Interviewer: The target is a chromo domain-containing protein from Phytophthora, possibly just one domain of it: MVLGVEGFSGHRLNQQLKRWELLVAWMGLQAIENSWEPIITLLQDVPVRVRDYVSSSGDADLQAPLG

The starting binder is a nanobody: QLQLVESGGGLVQPGGSLRLSCAASGFTVGDHWLAWVRQPHGKGLEYIATILIGGGRTWYSDSVKGRFTISRDNAKNTLYLQMNSLKPEDTAMYYCARLRLRDSPLEIDYKGQGTQVTVSS

Predicted complex (target, then binder):
């Protein structure tokens, strides 16, 4: 089985790691299996999907670091 | 240059255990999705264990769930696969892989040369 991103269902600033993370829903997995993944890595690999989430989120603190 | 070097394979009897190691260079294992994949002789690749970046969340194929454990040591830049209760059908070449997301599912970005595991009486 190969994982893919079904979508993003949240965002948070990880204070301990000093990084923004998105809550990833994995294609083929249940919602309990969602995981927080670094936005920088996601932006590198799936930039359109990340930018779509960020622009629709309405969170200016998240939008500012991504331009 | 990126490298993934697997070690720890060998000949083991059914019911035995092995621990595979994957030493990474040229990148930080904690920043990437990683997997163990295996290929029995003359057959295709099977993804058997994946470790995600956040929280170290893991996924296992049904064929190995409960018997195999993927882990990593970020300080040593190394990925591990603990294999217990080995069966003859686990005989395969085992590869450590770095994964990436594209507009499709996760795919292998880099794969090592592999280490052979043979489970036989």
């Amino acid at each position: 089985m190969v994982l893919g991103v079904e979508g993003f269902s949240g965002h948070r600033l990880n204070q301990q790691l000093k990084r923004w993370e998105l809550l990833v829903a994995w294609m083929g997995l249940q919602a309990i299996e969602n995981s927080w993944e670094p936005i920088i890595t996601l932006l590198q690999d799936v930039p359109v999907r990340v930018r779509d989430y960020v622009s629709s989120s309405g969170d200016a603190d998240l939008q500012a670091p991504l331009g | 240059q990126l490298q993934l070097v697997e070690s720890g394979g060998g000949l083991v009897q059914p019911g035995g255990s092995l621990r595979l190691s994957c030493a990474a260079s040229g990148f930080t294992v904690g920043d990437h999705w990683l997997a163990w994949v295996r290929q029995p002789h003359g057959k295709g690749l099977e993804y058997i264990a994946t470790i995600l970046i956040g929280g170290g969340r893991t996924w296992y194929s049904d064929s190995v769930k409960g018997r195999f454990t993927i882990s990593r040591d970020n300080a040593k830049n190394t990925l591990y696969l603990q294999m217990n209760s080995l069966k003859p059908e686990d005989t395969a070449m085992y590869y450590c892989a770095r994964l990436r997301l594209r507009d499709s599912p996760l795919e292998i970005d880099y794969k090592g040369q592999g280490t052979q595991v043979t489970v036989s009486s």

How does it sit?

Designer: Numbering sequentially along each chain, binder W33 rests against target W26, T41 and L42 and hydrogen-bonds to target E37, as do the backbones of binder I53 and G54. In the nanobody's third binding loop, L101 meets target V5, D45 and V46, while L106 lies against target L3 and W26. These structures and all the outcomes are predictions, with no affinity measurements behind them.

Interviewer: What does R57->K do to the binder?

Designer: It is predicted to be harmless, but no gain, so the start remains the running best. Lysine, like arginine, lies against target E33 and forms a salt bridge with it, suggesting that either positive side chain serves.

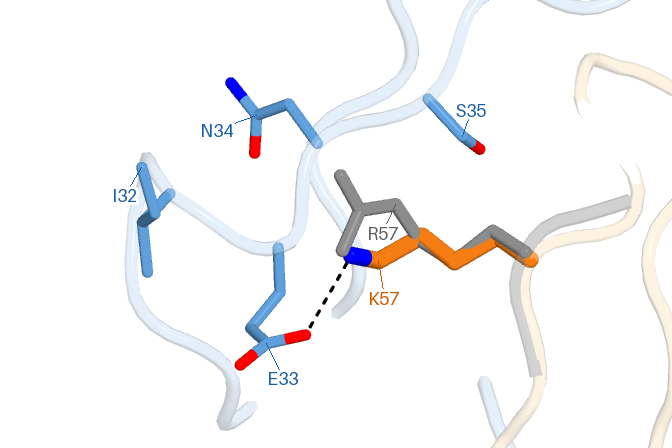
R57->K beside target E33 and N34, with the old side chain gray, the new one orange and target residues blue. These views use one predicted model apiece and draw its polar contacts as dashes; only those that persist from model to model count as bonds in the text.

Interviewer: And reversing a charge with R100->E?

Designer: That is expected to hurt. The arginine only grazes target D45, but glutamate puts a negative charge near that acid, and the two probably repel. Binder R57 also loses its packing against target E33.

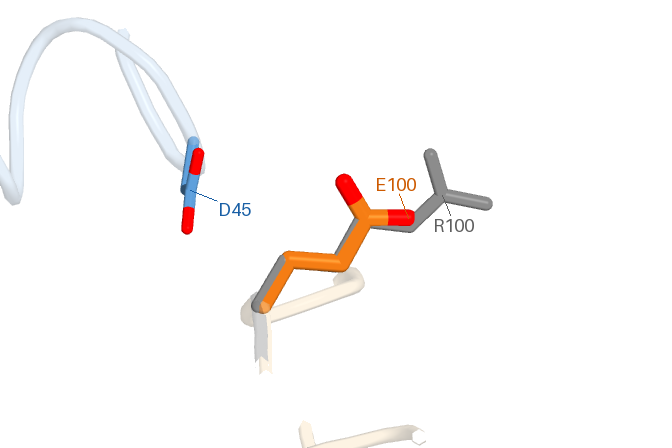
R100->E beside target D45.

Interviewer: How does G54->H fare?

Designer: Predicted affinity falls sharply. The glycine backbone hydrogen-bonds to target E37, whereas the histidine variant cannot be placed reliably. A ring may be too bulky here, though that is an inference.

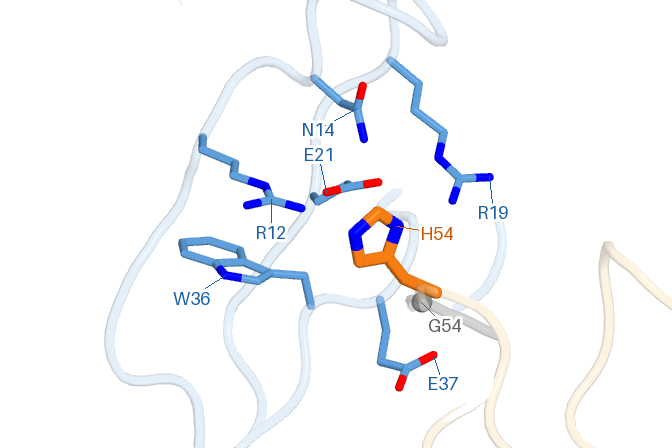
G54->H near target R19, W36 and E37.

Interviewer: What about W33->G?

Designer: It is predicted to be very damaging, and no dependable binding arrangement emerges. Glycine removes the whole indole, which presumably costs both the packing against target W26, T41 and L42 and the hydrogen bond to E37.

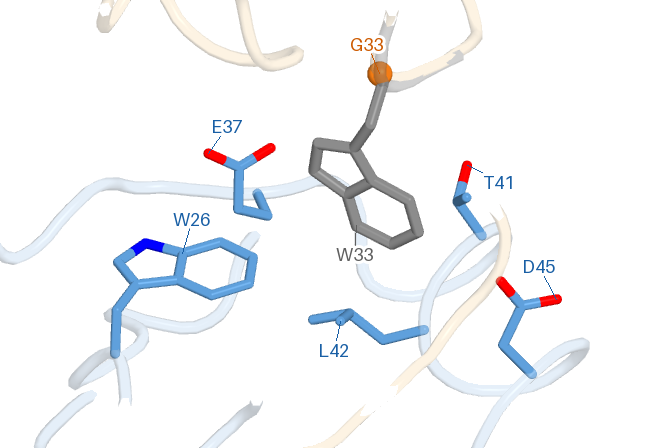
W33->G laid onto the earlier design's pose, with target W26, E37, T41 and L42.

Interviewer: What happens with I53->P?

Designer: The modelled interface deteriorates badly, leaving the pose uncertain. Isoleucine sits against target P38 and T41 while its backbone bonds to target E37. Proline lacks an amide hydrogen and has a shorter reach, so both kinds of contact could suffer.

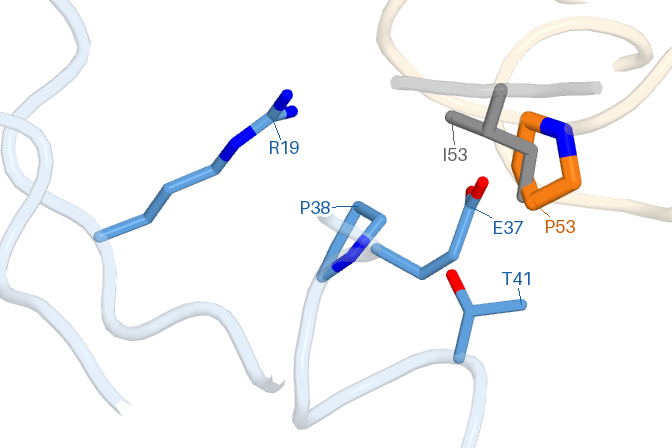
I53->P beside target E37, P38 and T41.

Interviewer: And serine there, I53->S?

Designer: That too is predicted to be very harmful, with no trustworthy pose. Serine has an ordinary backbone, so proline's peculiarities cannot explain both results. The likely common loss is isoleucine's hydrophobic bulk against target P38 and T41.

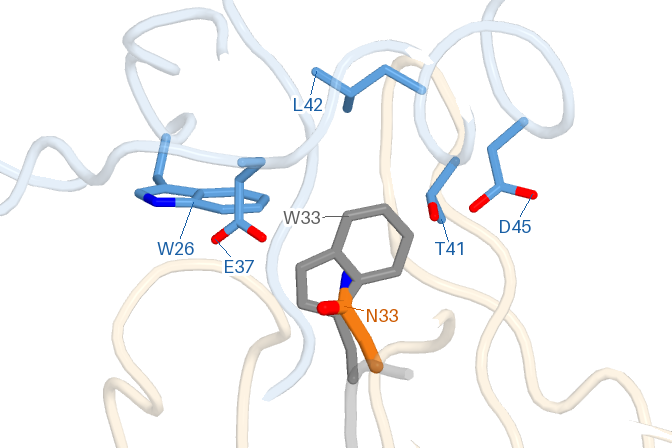
I53->S with target E37, P38 and T41.

Interviewer: What comes of W33->N?

Designer: Predicted affinity drops steeply, and the binder's placement becomes unclear. Asparagine can donate a hydrogen bond, but it is probably too small to reach target E37 and cover T41 and L42 as tryptophan does.

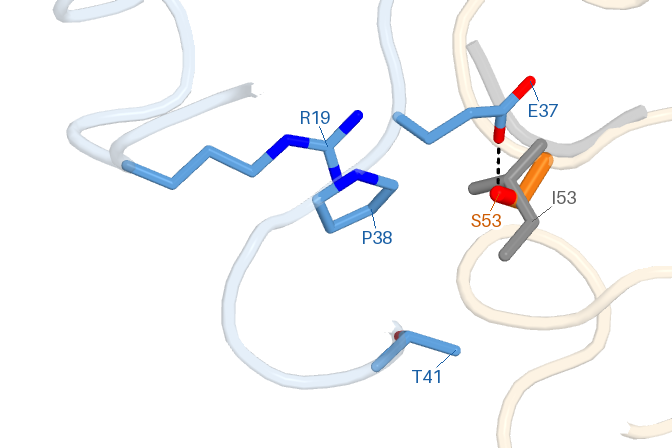
W33->N among target W26, E37, T41 and L42.

Interviewer: How about G54->E?

Designer: It is expected to hurt. Glutamate gains salt bridges with target R12 and R19, a hydrogen bond to N14 and packing against W36. However, it sits near the negative target E21, and the backbone bond to target E37 disappears. Attractive new contacts apparently do not cover those costs.

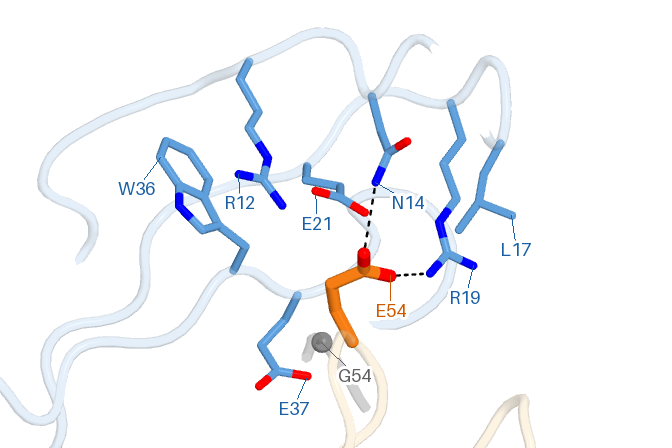
G54->E amid target R12, N14, R19, E21, W36 and E37.

Interviewer: And a hydrophobic residue, G54->I?

Designer: Predicted affinity falls. Isoleucine touches target E21, W36, E37 and P38, but again the backbone bond to E37 is gone. Taken with histidine and glutamate, this suggests that the loop needs glycine's small size or flexibility to position its backbone.

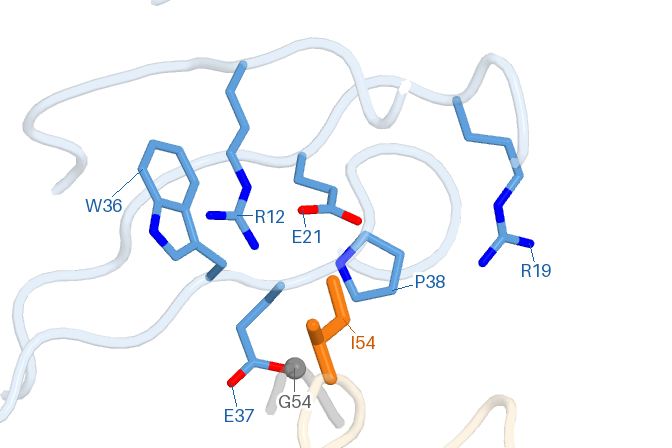
G54->I beside target E21, W36, E37 and P38.

Interviewer: What does W33->M do?

Designer: It is predicted to be highly damaging, without a credible pose. Methionine is hydrophobic, but offers neither a flat ring nor a side-chain donor for target E37. Greasiness alone seems insufficient here.

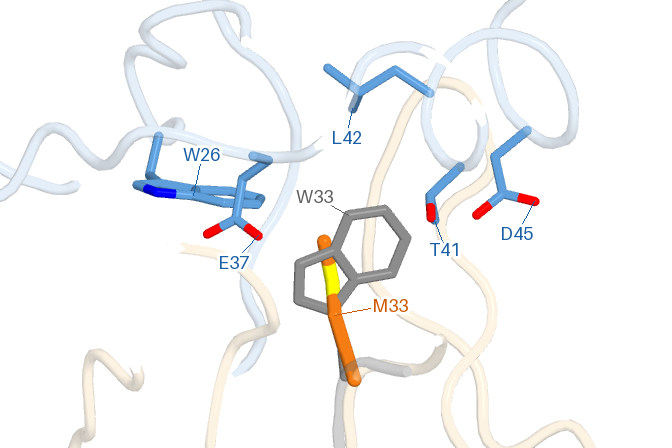
W33->M with target W26, E37, T41 and L42.

Interviewer: And L101->T?

Designer: That is predicted to be harmful. Leucine nestles against target V5, D45 and V46, with a backbone hydrogen bond to D45. The variant's pose is unreliable, but the shorter, more polar threonine plausibly suits those valines less well.

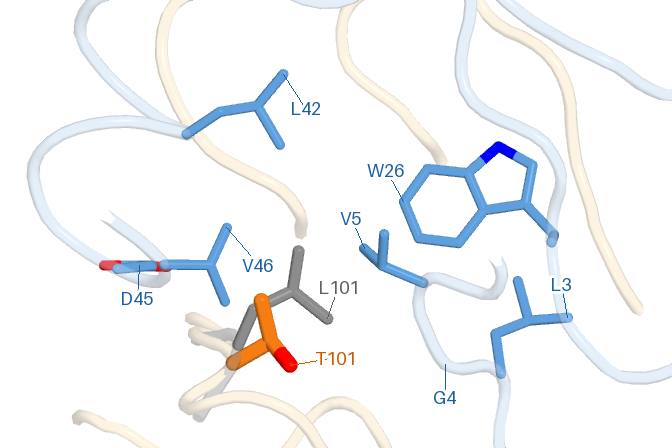
L101->T near target V5, D45 and V46.

Interviewer: What about R102->M?

Designer: Predicted affinity rises, and this variant becomes the running best. Arginine only brushes target D45 and V46, and methionine only brushes V46, so their own contacts explain little. Binder S104 gains a hydrogen bond to the backbone of target V5, hinting that the loop settles differently.

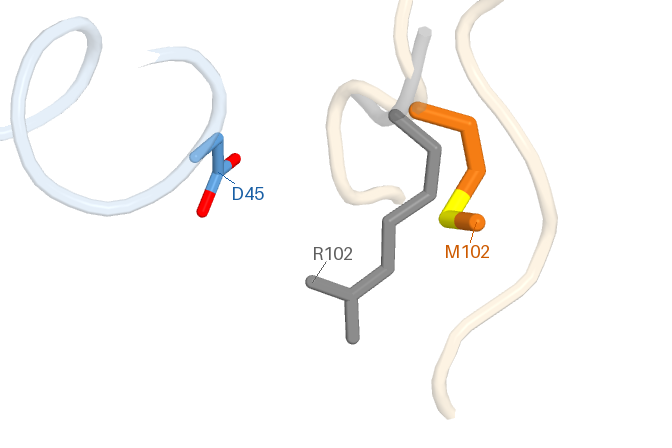
R102->M beside target D45.

Interviewer: On that background, what does S104->D do?

Designer: It is expected to hurt. Aspartate keeps the backbone pairing with target V5 and adds a salt bridge to target R49, but gives up serine's additional bond to V5. Elsewhere, binder W33 gains packing against target W26, and binder R100 bridges to target D45. The lost serine bond may outweigh those gains.

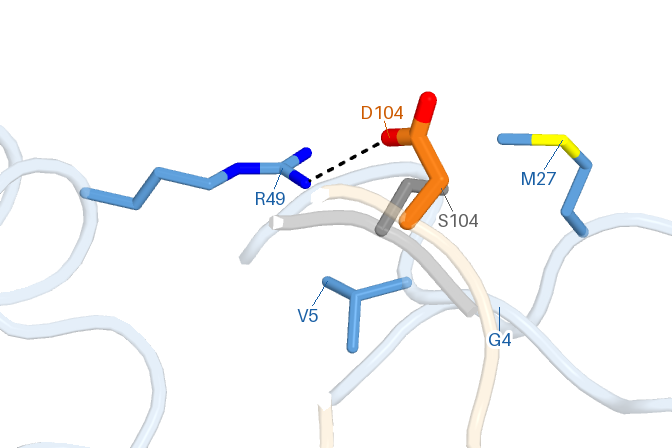
S104->D with target V5 and R49.

Interviewer: How does L106->I fare?

Designer: The modelled interface deteriorates severely. The backbone pairing with target L3 survives, but the side chain now leans on target L3 instead of W26. Binder L101 shifts from target V46 to W26, and binder D103 and S104 lose backbone bonds to target R49 and V5, respectively. Branching closer to the backbone seems to disturb the whole loop.

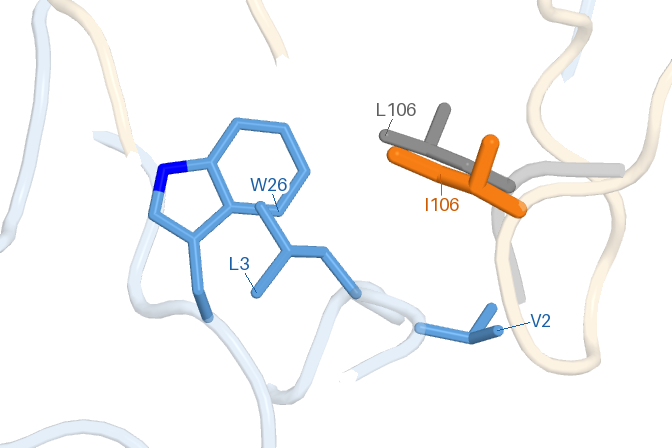
L106->I beside target V2, L3 and W26.

Interviewer: And W59->Y?

Designer: It is predicted to be advantageous, and joins M102 in the running best. Tryptophan contacts target M1 and L3, whereas tyrosine contacts L3 and L29. Binder R57 also gains a hydrogen bond to the backbone of target I32. The smaller ring may fit better against the two leucines.

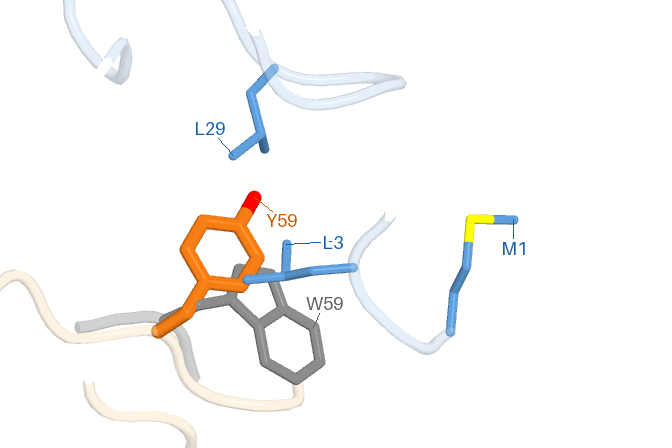
W59->Y among target M1, L3 and L29.

Interviewer: What about the same swap at another site, W33->Y?

Designer: Predicted affinity falls a long way. Tyrosine keeps the hydrogen bond to target E37 and touches W26, but loses T41 and L42 on the target's helix. New contacts between binder Y59 and target E33 do not compensate. Of the residues tried here, apparently only tryptophan spans both the acid and the helix.

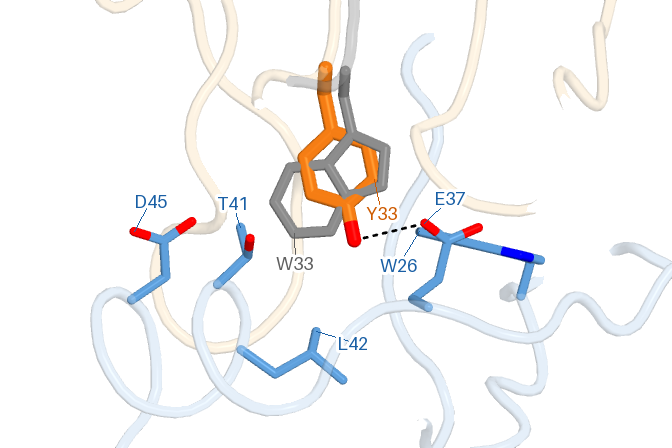
W33->Y beside target W26, E37, T41 and L42.

Interviewer: What happens with L101->I?

Designer: It is predicted to be tolerated, with no real difference, so the running best keeps leucine. Isoleucine preserves the contacts with target V5, D45 and V46, which fits a need for a hydrophobic side chain of this size. Added hydrogen bonds from binder Y47 to target M1 and binder Y59 to target E33 bring no evident benefit.

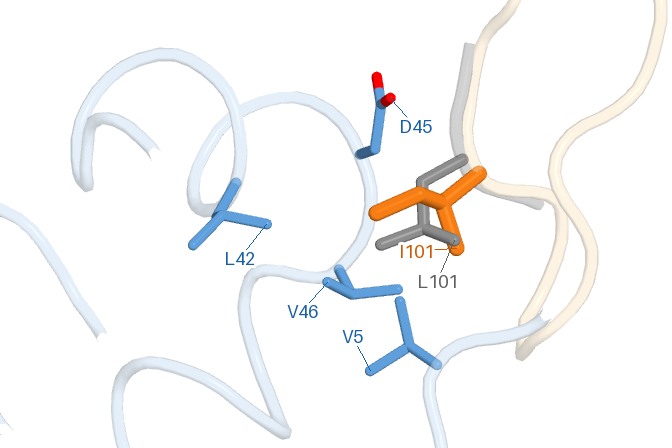
L101->I with target V5, D45 and V46.

Interviewer: And P105->L?

Designer: The modelled interface improves, and the change is carried forward. Both residues merely skim target V2, L3 and G4, so direct packing does not explain it. Binder R100 gains a salt bridge to target D45, while binder S104 loses its side-chain bond to target V5. Removing proline's constraint may let the loop rearrange.

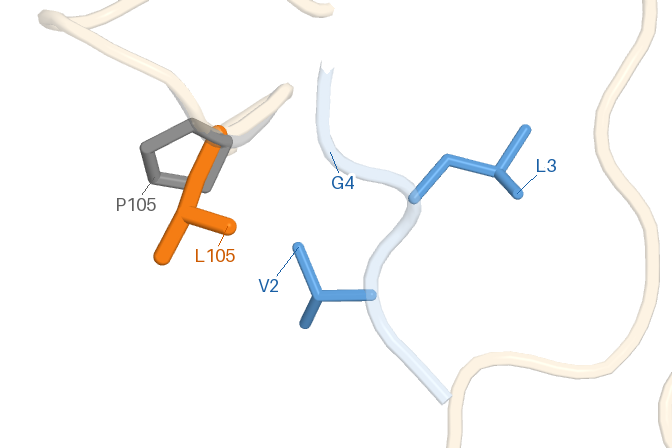
P105->L near target V2, L3 and G4.

Interviewer: With L105 in place, what does S104->D do?

Designer: This time it is predicted to be harmless, though no advance, so serine stays. Aspartate retains the backbone pairing with target V5 and replaces serine's hydrogen bond to target R49 with packing and a salt bridge. Binder G54 gains a backbone bond to target W36, while binder D103 loses one to R49. Serine no longer has its extra bond to V5 to lose, which may be why the same change now costs less.

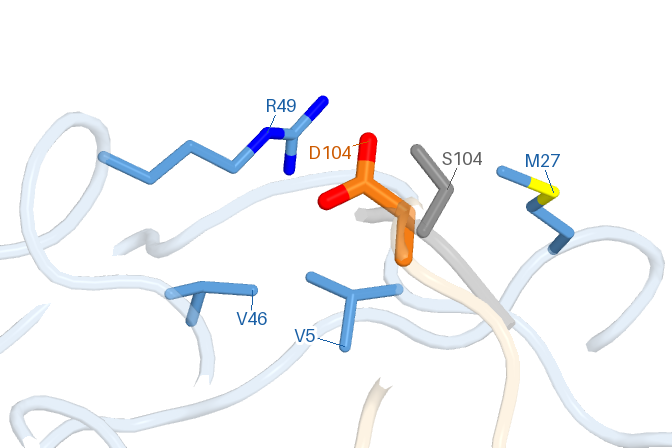
S104->D beside target V5, V46 and R49.

Interviewer: Which design comes out best overall?

Designer: The one combining R102->M, W59->Y and P105->L: QLQLVESGGGLVQPGGSLRLSCAASGFTVGDHWLAWVRQPHGKGLEYIATILIGGGRTYYSDSVKGRFTISRDNAKNTLYLQMNSLKPEDTAMYYCARLRLMDSLLEIDYKGQGTQVTVSS

Its predicted binding is far better than the start's, although confidence in the modelled interface is moderate.

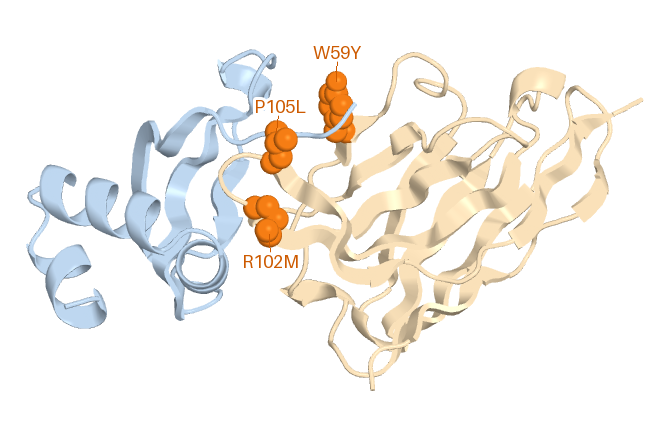
The whole final complex, with the target pale blue, the binder pale orange and side chains that differ from the start as orange spheres.

Interviewer: So what does this target want from a binder?

Designer: The predictions favor hydrogen bonds to target E37, surrounded by close packing. On the binder, that means tryptophan at 33, hydrophobic isoleucine at 53 and glycine at 54. They also favor leucine or isoleucine at 101 against the target's valines, and leucine at 106 against target W26, in a loop whose backbone pairs with target L3 and V5.

Around that core, arginine or lysine at binder 57 suits target E33, and tyrosine at 59 suits target L3 and L29. Methionine at 102 and leucine at 105 are favored too, probably indirectly, while aspartate at 104 is at best neutral. The predictions argue against shrinking 33, putting proline or serine at 53, adding bulk at 54, placing an acid at 100, or using threonine at 101 or isoleucine at 106.